Changes to a minibinder against hydrogenase maturation peptidase HycI

The target was HycI from Methanobacterium: MILTMGNELRGDDGLGPCIAQKLSPLIGDSPSTVVIDGGAVPENFTGAIRKEKPSHILIIDAVDMGELPGHIRIIKTEEIANYNISTHAMPLSFLIKYMQSDMDVEVVILGLQPGKMEIGSKISKEVKKSIDNIINFFKSNYLVN

The starting binder was: SEEELEELKSQYTIIEAVKLFFEKILKRSKDEEGRKAIEAMIARLSAQKERVAERIRELERQQ

Folding the sequences together gives this model.
């Protein structure tokens, strides 16, 4: 499962939803992989996530890591509390613990450093370049059997 | 360029994340045919990661 989250109306905080919208057509109706756009309130999707009964979740989210906009990092679950997550009603660490309390699931987190997250702003050039890198990776590796 | 170097570093991190994801799947997989397919994907990702790493090292030497 690929789970994204963020707010499309807040500039670079829309990077998760943007990725989900671009990945969903590429993955299609694959029985082994599903893309869920959790939007600004990913805790509302816990029922849908449980229905899919994933063994593994790749989370892609905007994480303020103190880096330059567009920087990508693998984030360990124990490190999440050290970072600011800009748009969740529920902290990402709590959402992960909640899912893992009810499901036997492995989680990998891919954090993408946002630049501007002002309401009405667009995704920055730096973040868009990193989005394109992620999408192109899946095109090259997922669609080639 | 510095811009190309940052893009390559981003690619390296993406490959590593997806490789880790498949390594976690392999750890829990019991189906022999499925394990061979995942192992092949991990090997392909490892080779791709090394090619990106080499390109990064080349650009760093040119700075």
């Amino acid at each position: 499962m690929i789970l994204t989250m963020g707010n499309e109306l807040r500039g670079d905080d829309g990077l998760g939803p943007c990725i989900a919208q671009k990945l969903s057509p590429l993955i299609g109706d694959s029985p082994s992989t599903v893309v869920i756009d959790g939007g600004a309130v990913p805790e509302n999707f816990t029922g849908a996530i449980r229905k899919e009964k994933p063994s593994h979740i790749l989370i892609i989210d905007a994480v303020d890591m103190g880096e330059l906009p567009g920087h990508i990092r693998i984030i360990k679950t124990e490190e999440i509390a050290n970072y600011n997550i800009s748009t969740h009603a529920m902290p990402l660490s709590f959402l992960i613990k909640y899912m893992q309390s009810d499901m036997d699931v492995e989680v990998v987190i891919l954090g993408l450093q946002p630049g501007k997250m002002e309401i009405g702003s667009k995704i920055s050039k730096e973040v868009k370049k990193s989005i394109d890198n992620i999408i192109n990776f899946f095109k090259s590796n997922y669609l080639v059997n | 360029s510095e811009e190309e170097l940052e893009e390559l570093k981003s690619q390296y991190t993406i490959i590593e994340a997806v490789k880790l994801f498949f390594e976690k799947i392999l750890k829990r997989s019991k189906d022999e045919e499925g394990r061979k397919a995942i192992e092949a994907m991990i090997a392909r990702l490892s080779a791709q990661k090394e090619r990106v790493a080499e390109r990064i090292r080349e650009l760093e030497r040119q700075q």

Nothing was measured in a laboratory: every structure was predicted, and every outcome was judged from the computed interface.

1. The first mutant changed Phe22 to Asn and Lys27 to Ala in the binder's first helix. The starting design had no reliable placement on the target, so the old contacts were unknown. The modelled interface improved, and both changes were kept. Asn22 grazed target Tyr142 and Ala27 made no lasting contact, which left the gain largely unexplained.

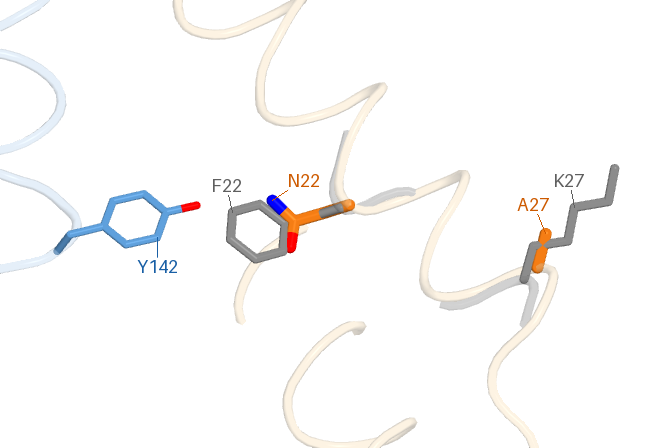
Phe22 to Asn and Lys27 to Ala, with old side chains in gray, new ones in orange and target Tyr142 in blue. The close-ups each come from a single predicted structure, whose polar contacts are dashed; the discussion ignores those that don't recur across predictions.

2. Next came Arg44 to Lys in the second helix, where the arginine had no regular partner on the target. Predicted affinity was higher, and this became the best design so far. Lys44 lightly touched target Ser140 and Asn141, so perhaps the smaller charged group fitted better there.

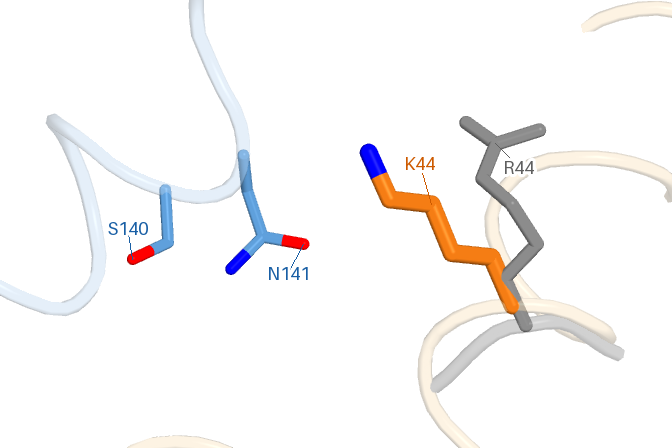
Arg44 to Lys, beside target Ser140 and Asn141.

3. Val52 to Leu altered a second-helix residue that did not engage the target. The change was predicted to be harmless, but was not kept. Leucine found no partner either, which probably explained the indifference.

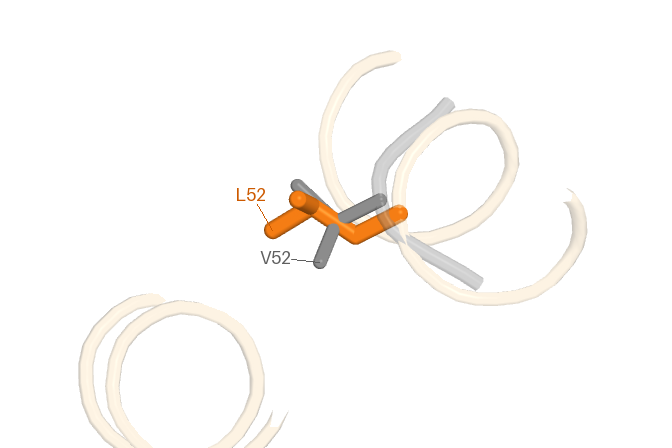
Val52 to Leu, with no target residue near enough to draw.

4. This mutant combined Lys9 to Arg, Ile15 to Thr and Phe21 to Tyr in the first helix. Lys9 had no stable contact, Ile15 rested on target Phe137, and Phe21 lay against target His56, Ile57, Leu58 and Val108. Predicted affinity hardly moved, and none was adopted. Arg9 stayed unengaged and Thr15 still met Phe137. Tyr21 hydrogen-bonded to the backbone of target Met1 but no longer reached Val108, and binder Glu3 lost a salt bridge to target Lys129. Gains and losses may have cancelled.

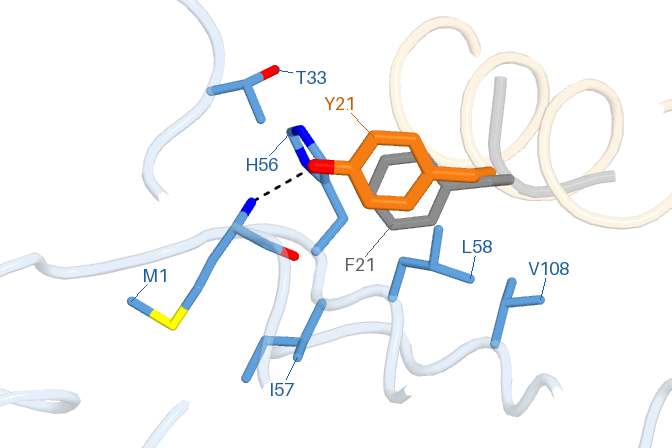
Phe21 to Tyr, among target Met1, His56, Ile57, Leu58 and Val108.

5. Arg28 to Trp replaced a first-helix residue that lay against target His56 and formed salt bridges with Asp104 and Glu106. The modelled interface deteriorated, so arginine stayed. Tryptophan still touched His56 and Asp104, and binder Lys44 gained a hydrogen bond to target Asn141, but both salt bridges vanished. A neutral ring was probably a poor match for this acidic patch.

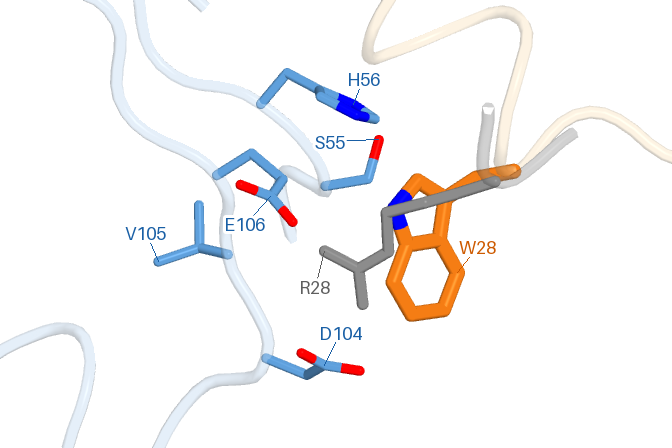
Arg28 to Trp, near target His56, Asp104 and Glu106.

6. Phe21 to Tyr and Val52 to Leu returned, joined by Ala47 to Gly in the second helix. Of the old residues, only Phe21 engaged the target, at His56, Ile57, Leu58 and Val108. The set was predicted to be helpful and was carried forward. Tyr21 lay against the first three and hydrogen-bonded to the backbones of target Met1 and His56, while Gly47 and Leu52 had no steady partners. The added hydroxyl was a plausible contributor, but tyrosine was never tested alone and had brought no net gain in mutant 4.

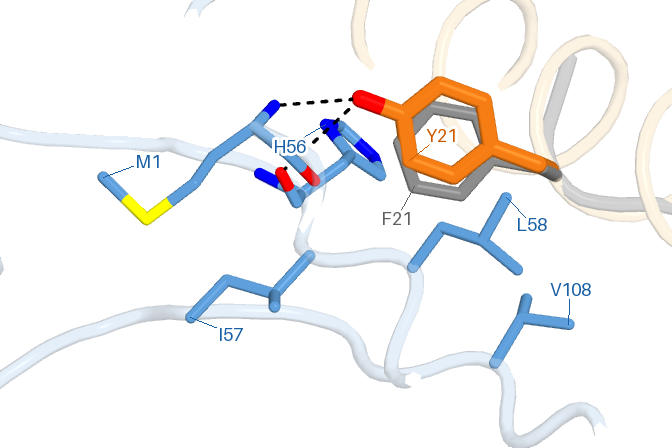
Phe21 to Tyr, with target Met1, His56, Ile57, Leu58 and Val108.

7. Ile14 to Val was paired with Lys44 to Leu. Ile14, in the first helix, nestled among target Ile72, Asn133, Ile134 and Phe137, and Lys44 by now hydrogen-bonded to target Asn141. Predicted affinity was far lower, and the pair was dropped. The binder could no longer be placed reliably. Valine may have underfilled a mostly hydrophobic pocket, and leucine's side chain could not hydrogen-bond, but the two effects could not be separated.

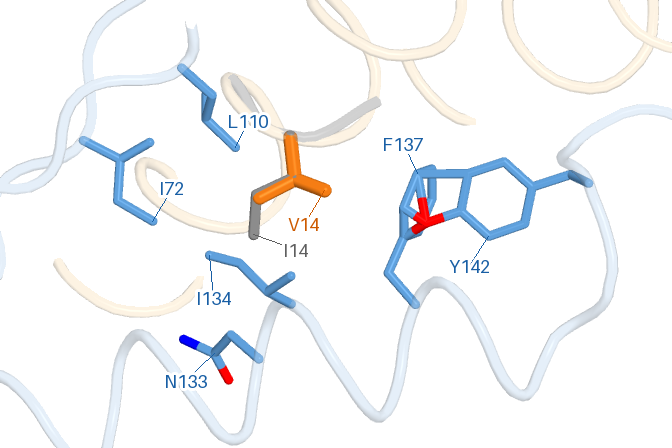
Ile14 to Val, among target Ile72, Asn133, Ile134 and Phe137.

8. Lys24 to Arg altered a first-helix residue that had a backbone hydrogen bond with target His56, a salt bridge to Glu106 and contact with Val108. This was predicted to be harmful, and lysine remained. Arg24 still met all three and added a hydrogen bond to the backbone of target Val107, but the salt bridge was gone. The position of the charge apparently mattered.

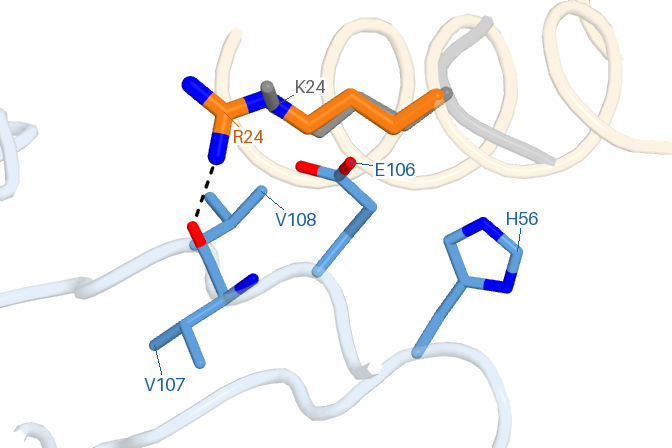
Lys24 to Arg, beside target His56, Glu106, Val107 and Val108.

9. In the first helix, Leu20 to Ile accompanied Asn22 to Tyr. Leu20 leaned on target Val108, and Asn22 now hydrogen-bonded to target Tyr142. The modelled interface deteriorated, and neither was kept. Ile20 reached target Ile74 as well as Val108, but Tyr22 had no lasting partner. Binder Arg28 and Met41 also lost contact with target His56 and Tyr142, respectively. Losing the hold on Tyr142 was a likely cause.

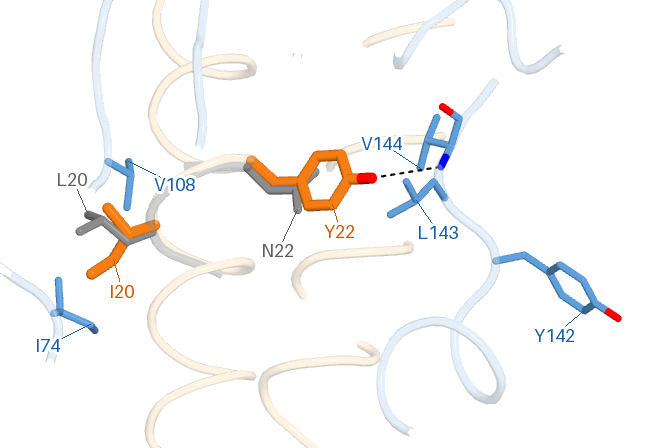
Leu20 to Ile and Asn22 to Tyr, with target Ile74, Val108 and Tyr142.

10. The next mutant carried Glu7 to Lys and Arg28 to Tyr in the first helix, and Leu45 to Met in the second. Glu7 hydrogen-bonded to target Asn133, Arg28 engaged target His56, Asp104 and Glu106, and Leu45 touched target Phe137. Predicted affinity fell sharply, and the set was discarded. Lys7 only brushed Asn133, while Met45 stayed on Phe137. Tyr28 hydrogen-bonded to Glu106 but gave up the bonds to Asp104. Despite some new contacts elsewhere, binder Tyr21 lost its hydrogen bond to His56. Removing the charge at position 28 probably contributed again.

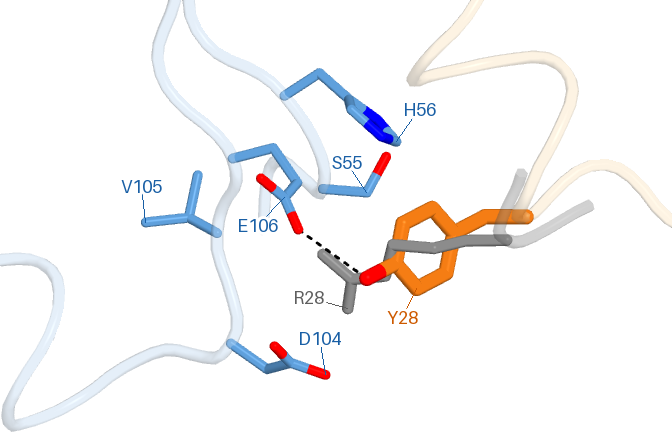
Arg28 to Tyr, near target His56, Asp104 and Glu106.

11. Ile14 to His and Glu16 to Arg, in the first helix, came with Gln48 to Asn's longer, charged alternative, Gln48 to Lys, in the second. Ile14 filled its pocket, Glu16 lay on target Ile74, and Gln48 hydrogen-bonded to target Asn141. The combination was predicted to be very harmful and was set aside. No dependable binding arrangement emerged. A polar ring in the hydrophobic pocket was one suspect, though either new positive charge could have contributed.

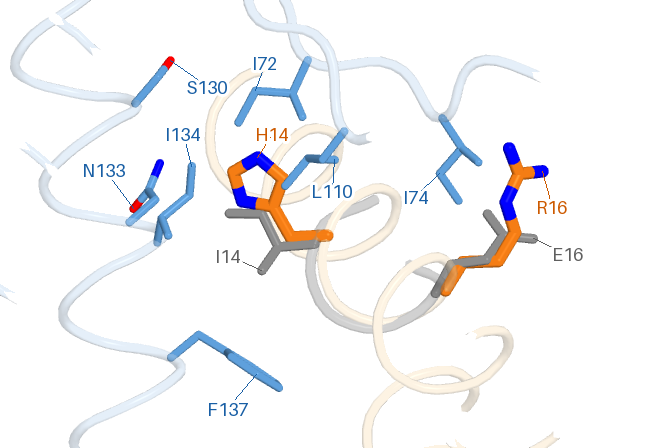
Ile14 to His and Glu16 to Arg, overlaid on the earlier design's pose, with target Ile72, Ile74, Ile134 and Phe137.

12. Ile14 to Gln and Gln48 to Asn revisited the pocket residue and the partner of target Asn141. The modelled interface deteriorated severely, and both were rejected. The binder's position again became uncertain. Burying an amide among hydrophobic groups was probably costly, and the shorter Asn48 may not have reached its partner.

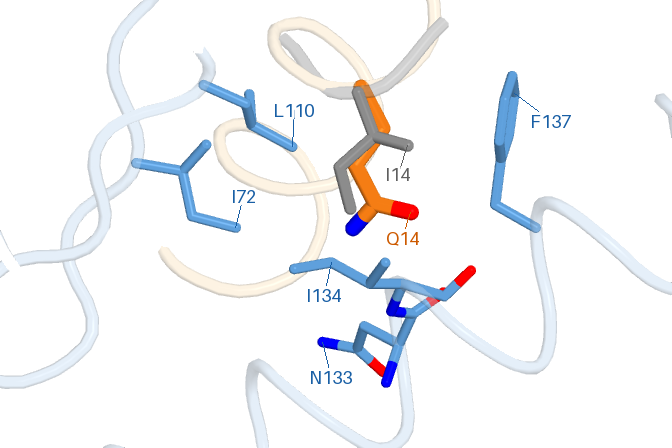
Ile14 to Gln, among target Ile72, Asn133, Ile134 and Phe137.

13. Glu6 to Met, Glu7 to Ser and Thr13 to Ile all lay early in the first helix. Glu6 had no regular contact, Glu7 hydrogen-bonded to target Asn133, and Thr13 rested on target Ile72 and Arg73. Predicted affinity rose, making this the best design so far. Met6 was unengaged, Ser7 and Ile13 kept the old partners, and binder Ser10 and Gln11 newly met target Ile72 and Asn133, respectively. Isoleucine may have suited the largely nonpolar strand surface better, although no change was isolated.

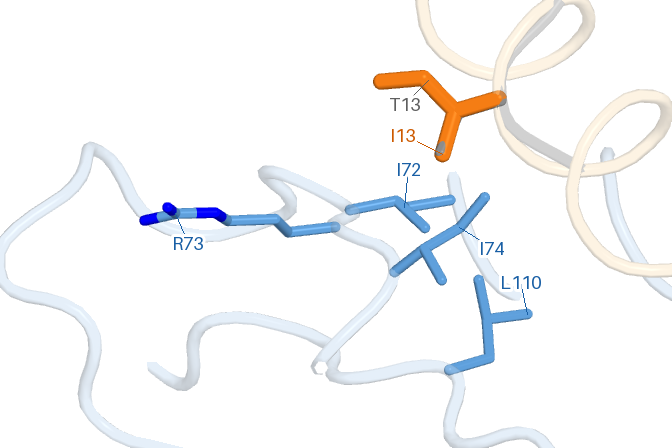
Thr13 to Ile, beside target Ile72, Arg73 and Ile74.

14. In the same helix, Ser10 to Gly and Ile15 to Val trimmed residues touching target Ile72 and Phe137, respectively. The modelled interface improved, and both were retained. Gly10 only grazed Ile72, Val15 stayed on Phe137, and binder Met6 now settled against target Gly70 and His71. Less bulk perhaps let the helix sit closer.

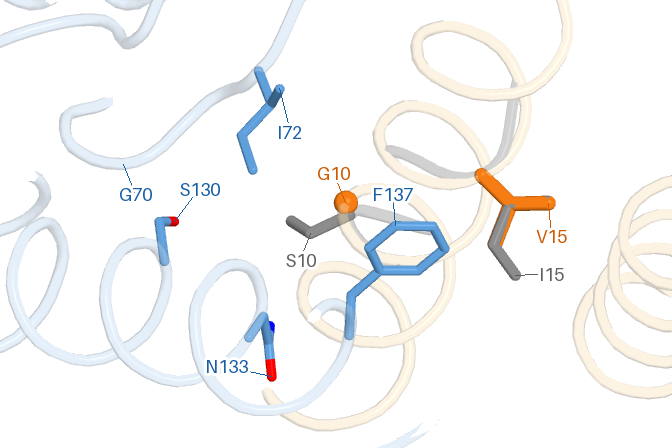
Ser10 to Gly and Ile15 to Val, with target Gly70, Ile72 and Phe137.

15. Val15 to Thr was combined with Asp31 to Ser. Val15 touched target Phe137, while Asp31, in the binder's loop, had no steady partner. Predicted affinity was lower, so neither was adopted. Thr15 still met Phe137, Ser31 remained unengaged, and binder Lys24 gained packing against target Glu106. These contacts did not explain the decline.

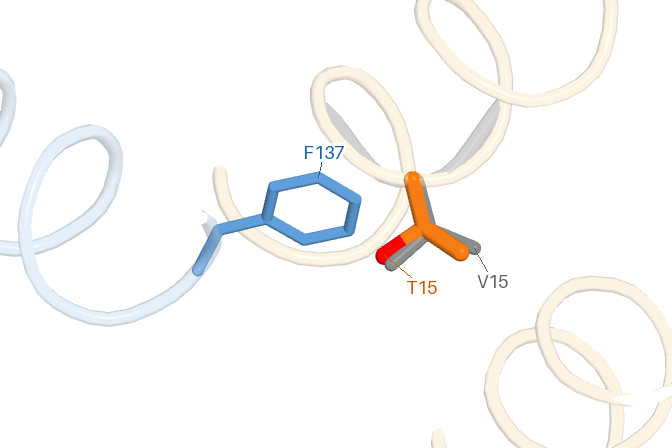
Val15 to Thr, beside target Phe137.

16. Leu20 to Ile, at the contact with target Val108, was then tried with Asp31 to Ser in the loop. The pair was predicted to be harmless, and the best design so far stood. Ile20 skimmed target Ile74 and Val108, and Ser31 again had no partner. This tolerance suggested that Asn22 to Tyr had been the costlier change in mutant 9.

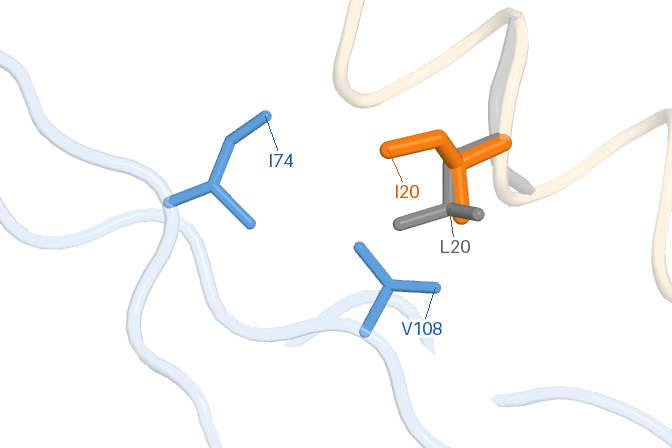
Leu20 to Ile, near target Ile74 and Val108.

17. Val15 to Thr reappeared with Glu16 to Lys and Leu59 to Ala. Val15 and Glu16 lay on target Phe137 and Ile74, while second-helix Leu59 made no lasting contact. The modelled interface was essentially unchanged, and nothing was carried forward. Thr15 and Lys16 kept the same partners, and Ala59 had none. Position 16 may have relied on its carbon chain more than its charge, and threonine at 15 was evidently tolerable in some combinations.

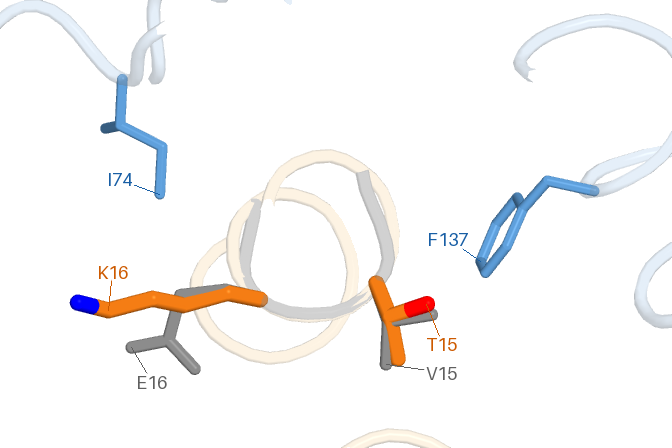
Val15 to Thr and Glu16 to Lys, with target Ile74 and Phe137.

18. Ile14 to Phe, on its own, enlarged the residue held by target Ile72, Asn133, Ile134 and Phe137. Predicted affinity was much lower, and isoleucine stayed. The mutant had no trustworthy placement. Hydrophobicity alone was apparently insufficient, and the ring was probably too large or unsuitably shaped.

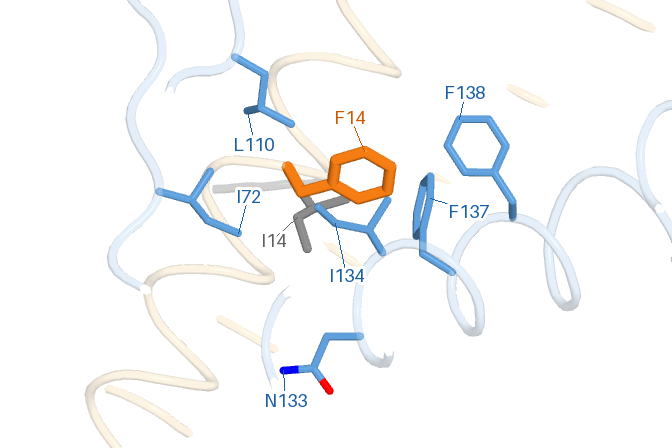
Ile14 to Phe, among target Ile72, Asn133, Ile134 and Phe137.

The best design overall was mutant 14, whose confidently predicted interface was far better than the starting design's: SEEELMSLKGQYIIVEAVKLYNEKILARSKDEEGRKAIEAMIAKLSGQKERLAERIRELERQQ

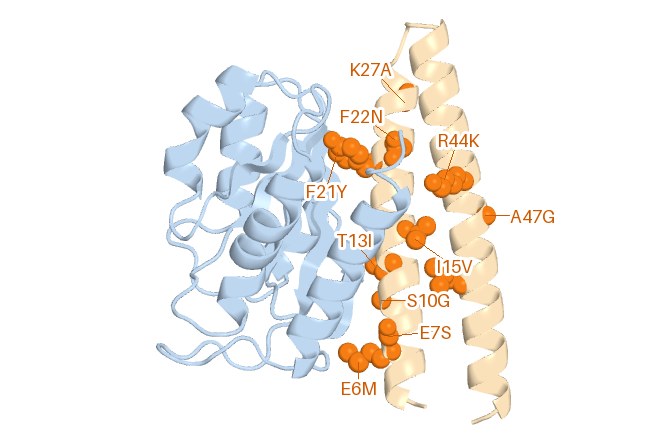
The final complex, with the target in pale blue, the binder in pale orange and side chains that differ from the start as orange spheres.

The predictions favored a binder whose first helix carried most of the interface. They favored isoleucine at 14, against target Ile72, Ile134 and Phe137, and an aromatic ring at 21, finally tyrosine, along target His56 to Leu58. Target Asp104 and Glu106 were best served by the positive charges of binder Lys24 and Arg28. Polar Ser7, Asn22 and Gln48 supplied hydrogen bonds to target Asn133, Tyr142 and Asn141, respectively. Nonpolar Met6, Ile13, Val15, Val18, Met41 and Leu45 extended the binder's packing, with a small residue favored at 10 alongside Val15.

The predictions argued most strongly against replacing Ile14: every mutant with a smaller, polar or aromatic residue there fared far worse, though only phenylalanine was tested alone. They also disfavored neutral rings at 28, arginine at 24 and probably tyrosine at 22, while binder positions 16, 20 and 52 appeared more forgiving.